The target, a bacterial DUF433 domain-containing protein, has the sequence: MSTVEPIEVIHPHVERRSGIQGGRPVIKGTRFPVSSIVQNHRRGLSVDEILREFPHLQPAQVYDALSYYYDHREQIDREIEKLTDLERVAQNHPPTLQPTDDTCQGLPR

The starting design, an 89-residue minibinder, has the sequence: SEEVRLAKNQLLDTAAEISSMPGVESDLAPNSGKNVGERLYDAVDKDDFEGIKKNIEIFKKLKVKSKKLKREHIYKLEINFGFLKYLMQ

Predicted complex (target, then binder):
Amino acid sequence: MSTVEPIEVIHPHVERRSGIQGGRPVIKGTRFPVSSIVQNHRRGLSVDEILREFPHLQPAQVYDALSYYYDHREQIDREIEKLTDLERVAQNHPPTLQPTDDTCQGLPR
Amino acid sequence: SEEVRLAKNQLLDTAAEISSMPGVESDLAPNSGKNVGERLYDAVDKDDFEGIKKNIEIFKKLKVKSKKLKREHIYKLEINFGFLKYLMQ
Repeated sequence: MSTVEPIEVIHPHVERRSGIQGGRPVIKGTRFPVSSIVQNHRRGLSVDEILREFPHLQPAQVYDALSYYYDHREQIDREIEKLTDLERVAQNHPPTLQPTDDTCQGLPR
Repeated sequence: SEEVRLAKNQLLDTAAEISSMPGVESDLAPNSGKNVGERLYDAVDKDDFEGIKKNIEIFKKLKVKSKKLKREHIYKLEINFGFLKYLMQ
């Protein structure tokens, strides 16, 4: 007789490993961060477009990463915000390719 | 420091994306089979600034399918690596 106890399957394609990037969530078995999937999706890429840009990823992995994001929004949004703020500071200090004078000096939009 | 950690995370995230781009397979390290993105990730992880510089230059010369994504990644690498060097001088 099979057990009827549920086996919880939550985010099977996402993992966190201590000592790697402070335990930031990545696609299981890879170094590809969940936050990268979130950021690309926010920039307007569909899941299909993400898969075309990164063909080693699978649909289940991308959808699972987005699911993980919505279960951990506060954490991931906070880290994305910090990374975005740092890029703004990095562009102003010291300049590498662009001057420090305005929004034109930022990442390609 | 937090800024160093964040600059390194930006470089690591960019390297991870590069590792998954179509076309990076054309330049595999003969001993390890690692592509340029994987080698770049390892160099950032080890604070190997010469390795970071070397692999950025290799990536710049590499023919990849998405020229737009390549330009975006080069920009991110140069900004964040430049800032990381500034922070750790």

The binder's first helix runs from target Lys82, Leu83 and Leu86, past Arg24, to a patch formed by Arg31, Phe32, Ser36 and Phe54. Its second helix meets target Gln21 and Arg31, and its fourth lies along target residues 86 to 93. All structures and outcomes described here are predictions and may not reflect real binding. Each variant is compared with its parent, the best design up to that point.

## Glu17Gln and Glu78Asn

Binder Glu17, in helix 1, lies against target Phe32 and Phe54 and hydrogen-bonds to Ser36 and Asn40; Glu78, in helix 4, has no lasting target contact. Introduced together, Glu17Gln and Glu78Asn are a predicted improvement for binding. Gln17 keeps the same partners, and binder Tyr41 gains a hydrogen bond to the target Gln21 backbone. A neutral amide may be easier to bury beside aromatic rings, although neither change is isolated. Both are carried forward.

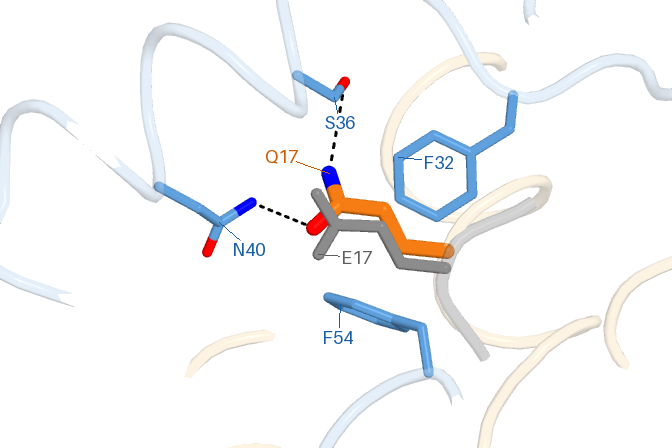
Glu17Gln beside target Phe32, Ser36, Asn40 and Phe54, with the old side chain gray, the new one orange and target residues blue. Each close-up shows one of several predicted models, with close polar atoms joined by dashes; a bond that most other predictions lack is treated as absent in the text.

## Gln10Leu

Binder Gln10, in helix 1, touches target Leu83 and hydrogen-bonds to its backbone. Gln10Leu is predicted to favor complex formation. Leucine contacts target Leu83, Leu86 and Glu87, while binder Asn80 gains a hydrogen bond to that glutamate. Broader nonpolar packing probably outweighs the lost bond, and this variant becomes the parent.

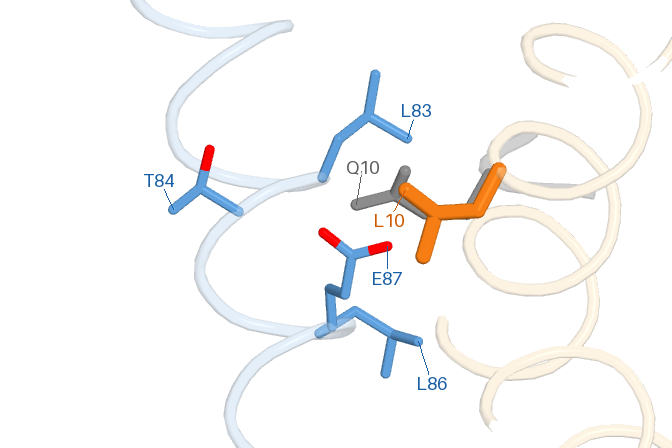
Gln10Leu beside target Leu83, Leu86 and Glu87.

## Asn9Tyr, Leu12Lys and Lys76Arg

Binder Asn9 rests against target Arg24, while Leu12 and Lys76 graze target Gln21 and Glu87, respectively. Given Asn9Tyr, Leu12Lys and Lys76Arg, the binder is expected to bind much as before. Tyr9 adds target Gly22, and Arg76 forms a salt bridge with target Glu87. These gains may merely repay the cost of displacing water. The parent stands.

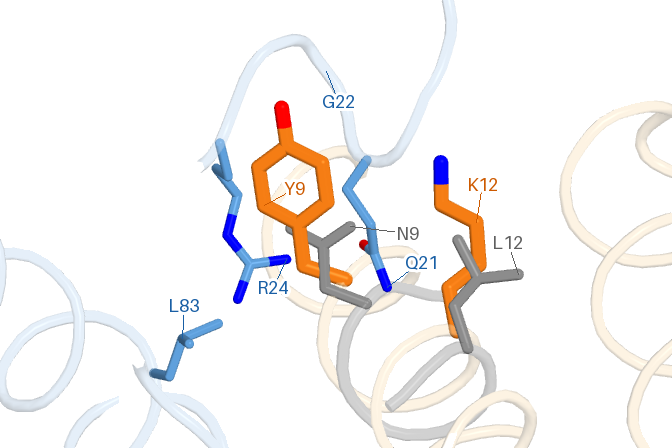
Asn9Tyr and Leu12Lys near target Gln21, Gly22 and Arg24.

## Glu3Arg

Binder Glu3, early in helix 1, contacts target Leu86. The Glu3Arg interface is predicted to bind no differently. Arginine keeps that contact, which suggests that charge matters little here. The change is not retained.

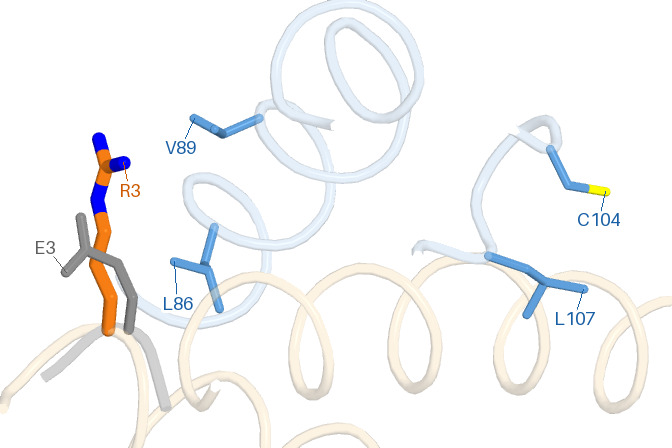
Glu3Arg with target Leu86 and Val89.

## Ser19Thr, Glu72Asn and Phe83Asn

Binder Ser19 brushes target His56. In helix 4, Glu72 pairs with target Arg43, and Phe83 covers target Leu86, Val89, Ala90 and His93. Together, Ser19Thr, Glu72Asn and Phe83Asn are a predicted setback for binding. Thr19 and Asn72 make no persistent contact, and Asn83 reaches only target Ala90. Losing either the salt bridge or the aromatic packing could be responsible.

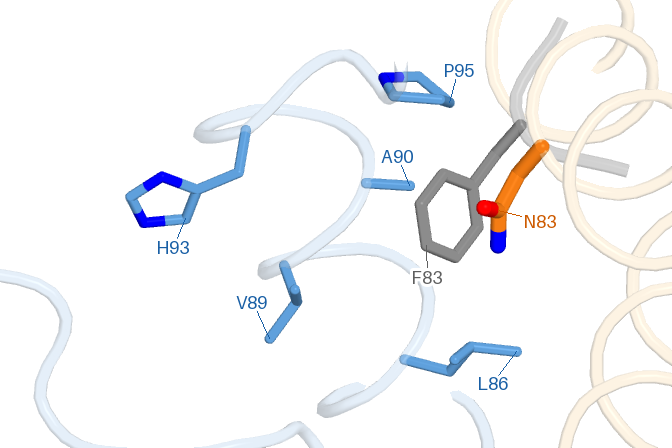
Phe83Asn with target Leu86, Val89, Ala90 and His93.

## Phe83Tyr

The parent still has Phe83 over the target patch from Leu86 to His93. Phe83Tyr is predicted to leave complex formation unaffected. Tyrosine retains the same partners, so the ring appears to do the work and the hydroxyl is simply tolerated. The parent is unchanged.

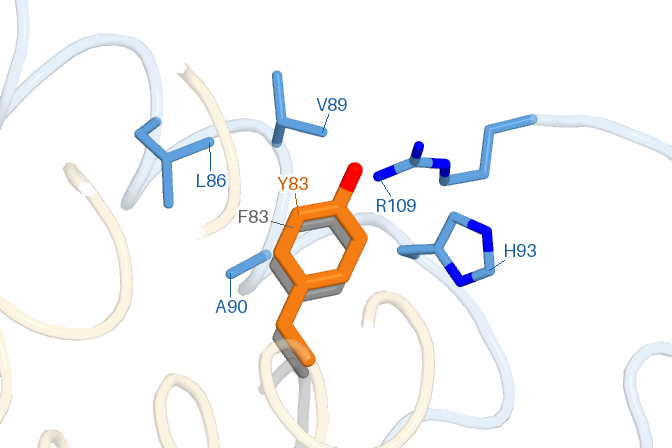
Phe83Tyr with target Leu86, Val89, Ala90 and His93.

## Leu10Phe, Asp42Ser and Glu72Gln

Binder Leu10 sits among target Leu83, Leu86 and Glu87, while Asp42 and Glu72 form salt bridges with target Arg31 and Arg43, respectively. If given Leu10Phe, Asp42Ser and Glu72Gln, the binder is expected to bind far worse. The complex cannot be modelled reliably, so new contacts are unknown. Crowding at position 10 and the removal of both charges are plausible causes.

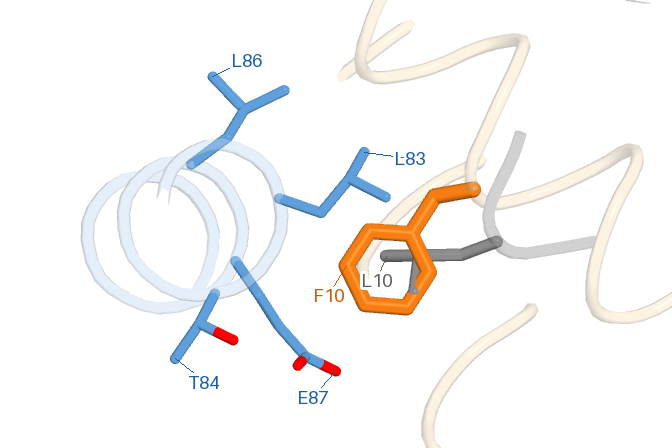
Leu10Phe with target Leu83, Leu86 and Glu87.

## Val4Ile, Ala7Val and Glu38Tyr

Binder Val4 has no regular target partner, Ala7 grazes target Leu86, and Glu38, in helix 2, makes a backbone hydrogen bond to target Arg31. With Val4Ile, Ala7Val and Glu38Tyr, the interface is predicted to bind worse. Val7 and Tyr38 add packing against target Leu86 and Arg31. However, binder Lys34 moves near that like-charged arginine, and binder Tyr41 loses its bond to the target Gln21 backbone, which may outweigh the gains.

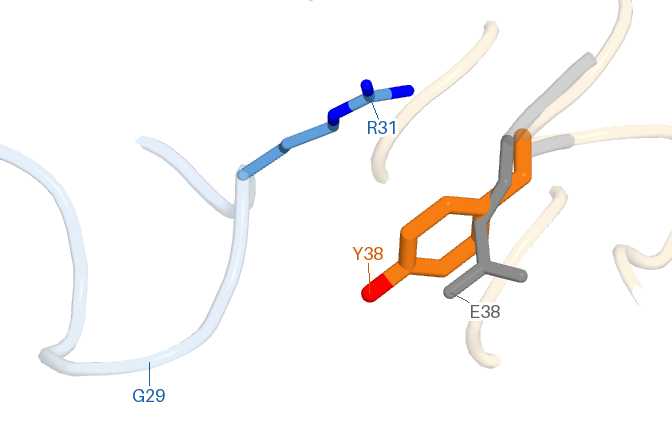
Glu38Tyr with target Gly29 and Arg31.

## Ala16Tyr

Binder Ala16, in helix 1, lightly touches target Gln21, Arg31, Phe32 and Pro33. Introduced alone, Ala16Tyr is a large predicted setback for binding. The ring meets target Arg31 and Phe32, but the binder shifts, and its Gln17 loses target Phe32 and Ser36. The space seems too small for tyrosine.

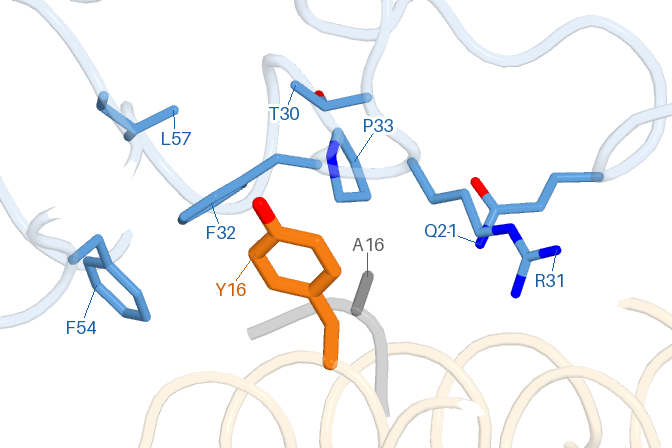
Ala16Tyr among target Gln21, Arg31, Phe32 and Pro33.

## Ala16Leu, Tyr41Phe and Glu72Ser

Binder Ala16 and Tyr41 both adjoin target Gln21 and Arg31, with the tyrosine bonded to the Gln21 backbone; binder Glu72 pairs with target Arg43. Ala16Leu, Tyr41Phe and Glu72Ser are expected to strongly disfavor complex formation. No dependable binding arrangement emerges. The added bulk, the missing hydroxyl and the lost charge could each contribute.

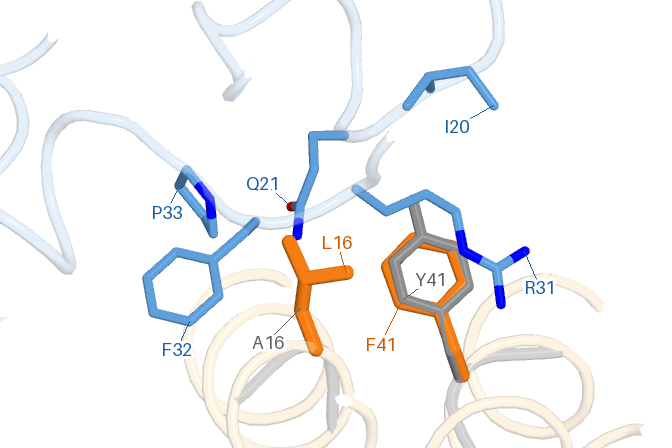
Ala16Leu and Tyr41Phe, overlaid on the parent's pose, with target Gln21, Arg31 and Phe32.

## Phe83Trp

Binder Phe83 spans target Leu86, Val89, Ala90 and His93. Given Phe83Trp, the binder is predicted to bind worse. Tryptophan reaches target Pro95 and hydrogen-bonds to the His93 backbone but leaves Leu86, while binder Ile79 and Tyr86 lose target Glu87 and His93, respectively. The larger ring probably disturbs neighbouring packing.

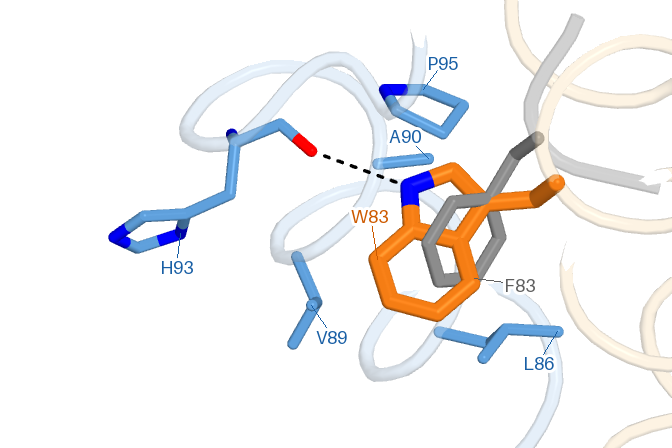
Phe83Trp with target Leu86, His93 and Pro95.

## Tyr86Lys

Binder Tyr86, late in helix 4, lies against target His93 and Pro99. For the Tyr86Lys variant, predicted binding is about the same. Lysine only skims target His93 and Pro94, suggesting that this ring is dispensable. The parent is kept.

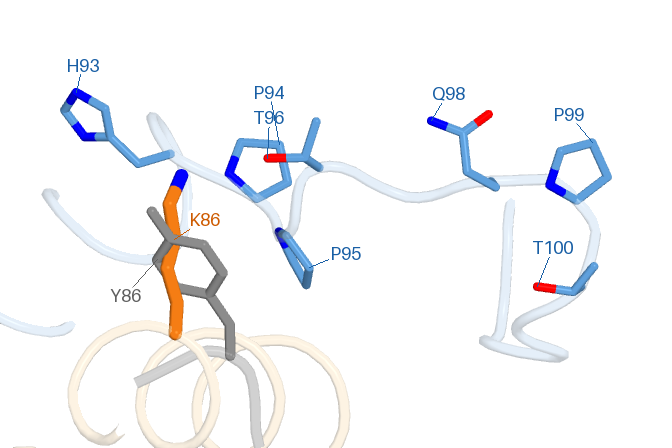
Tyr86Lys with target His93, Pro94 and Pro99.

## Val64Thr, Phe83Tyr and Tyr86Lys

Binder Val64 lies in a loop without sustained target contact, while Phe83 and Tyr86 share target His93. Introduced together, Val64Thr, Phe83Tyr and Tyr86Lys are a predicted improvement for binding. Thr64 gains no partner, Tyr83 preserves the ring's contacts, and Lys86 just reaches target His93, so the contacts do not explain the gain. The latter two changes are neutral singly, which points to Thr64 or a combined effect. All three are carried forward.

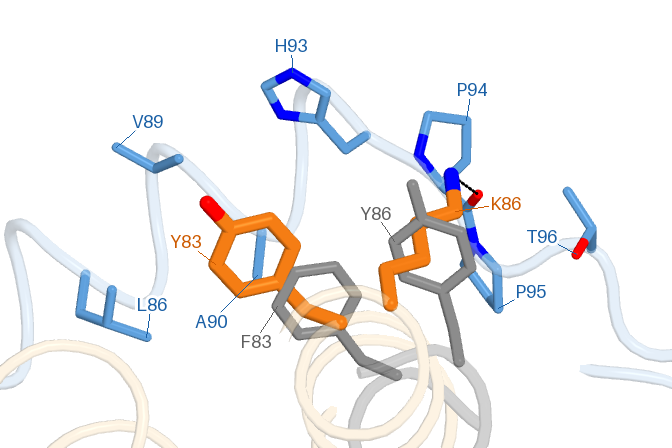
Phe83Tyr and Tyr86Lys with target Leu86, Val89, Ala90 and His93.

## Gln17Arg

Binder Gln17 hydrogen-bonds to target Ser36 and Asn40 beside Phe32 and Phe54. Gln17Arg is predicted to disfavor complex formation by a wide margin. Arginine bonds to target Ser36 and Gln39 but gives up Asn40 and Phe32, and binder Asp13, Met21 and Glu38 also lose contacts. A long, charged side chain apparently fits this site poorly.

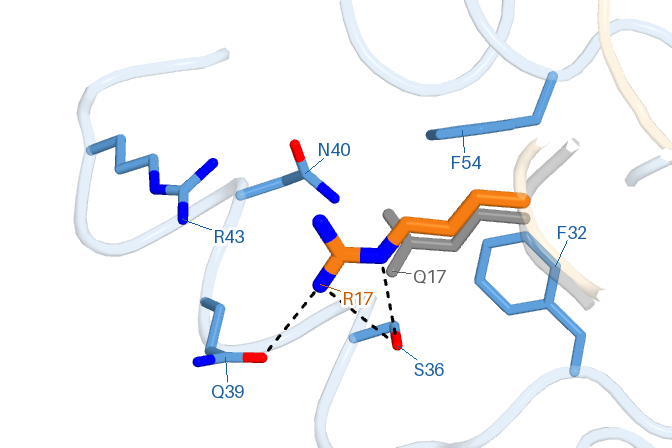
Gln17Arg with target Phe32, Ser36, Gln39 and Asn40.

## Asn9Met and Tyr41Ala

Binder Asn9 touches target Arg24, and binder Tyr41 engages target Gln21 and Arg31. With Asn9Met and Tyr41Ala, the interface is predicted to bind far worse. Met9 adds target Glu79 and Leu83, whereas Ala41 keeps only target Arg31. Losing the hold on Gln21 is a plausible cause, though the methionine cannot be excluded.

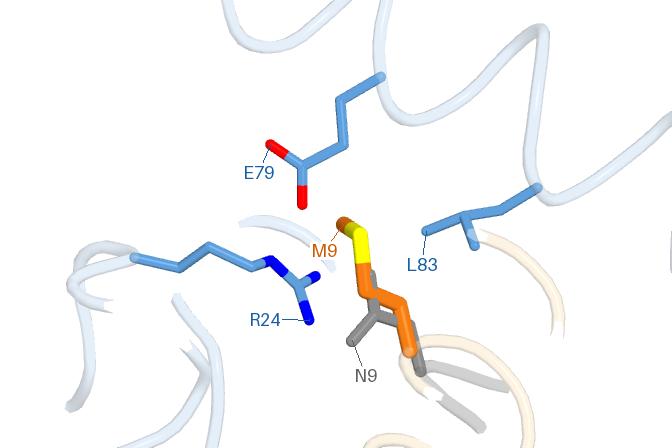
Asn9Met with target Arg24, Glu79 and Leu83.

## Ala16Gly

In this parent, binder Ala16 rests on target Arg31. Introduced here, Ala16Gly is a predicted setback for binding. Glycine makes only glancing contact with target Arg31 and Phe32, and binder Glu38 loses its backbone bond to that arginine. Alanine's methyl group probably fills a small space and steadies the helix.

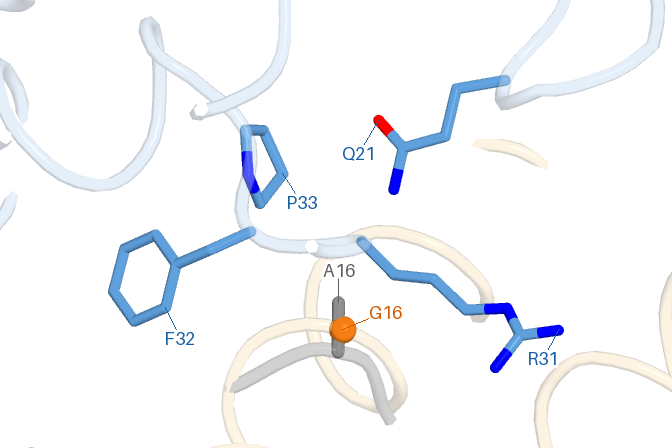
Ala16Gly with target Gln21, Arg31, Phe32 and Pro33.

## The resulting design and the target's preferences

The best design carries Gln10Leu, Glu17Gln, Val64Thr, Glu78Asn, Phe83Tyr and Tyr86Lys. Its interface is confidently modelled, and it is predicted to bind far better than the starting design.

Its sequence is: SEEVRLAKNLLLDTAAQISSMPGVESDLAPNSGKNVGERLYDAVDKDDFEGIKKNIEIFKKLKTKSKKLKREHIYKLNINFGYLKKLMQ

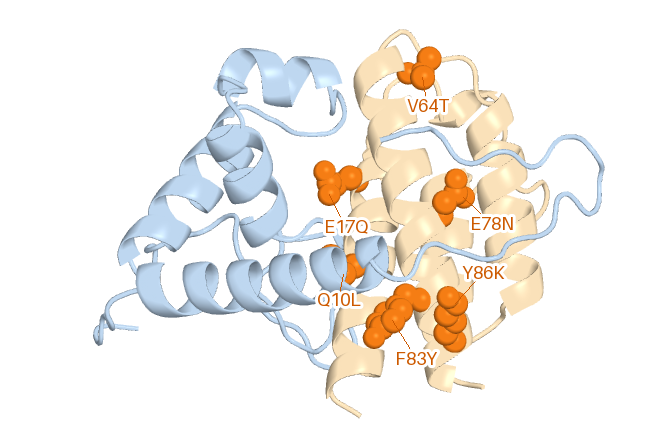
The final complex, with the target pale blue, the binder pale orange and side chains that differ from the start as orange spheres.

The predictions favor a closely fitted first helix. It presents leucine at binder position 10 to target Leu83 and Leu86, alanine at 16 to target Arg31, and glutamine at 17 to target Ser36 and Asn40. In helix 4, phenylalanine or tyrosine at 83 suits the target patch around Val89 and Ala90, while binder positions 3 and 86 tolerate the basic residues tried.

The predictions also favor keeping binder Tyr41 against target Gln21, and binder Asp42 and Glu72 opposite target Arg31 and Arg43, although this evidence comes only from combined changes. They argue against bulk or glycine at binder position 16, arginine at 17 and tryptophan at 83, each of which appears to cost neighbouring residues their contacts.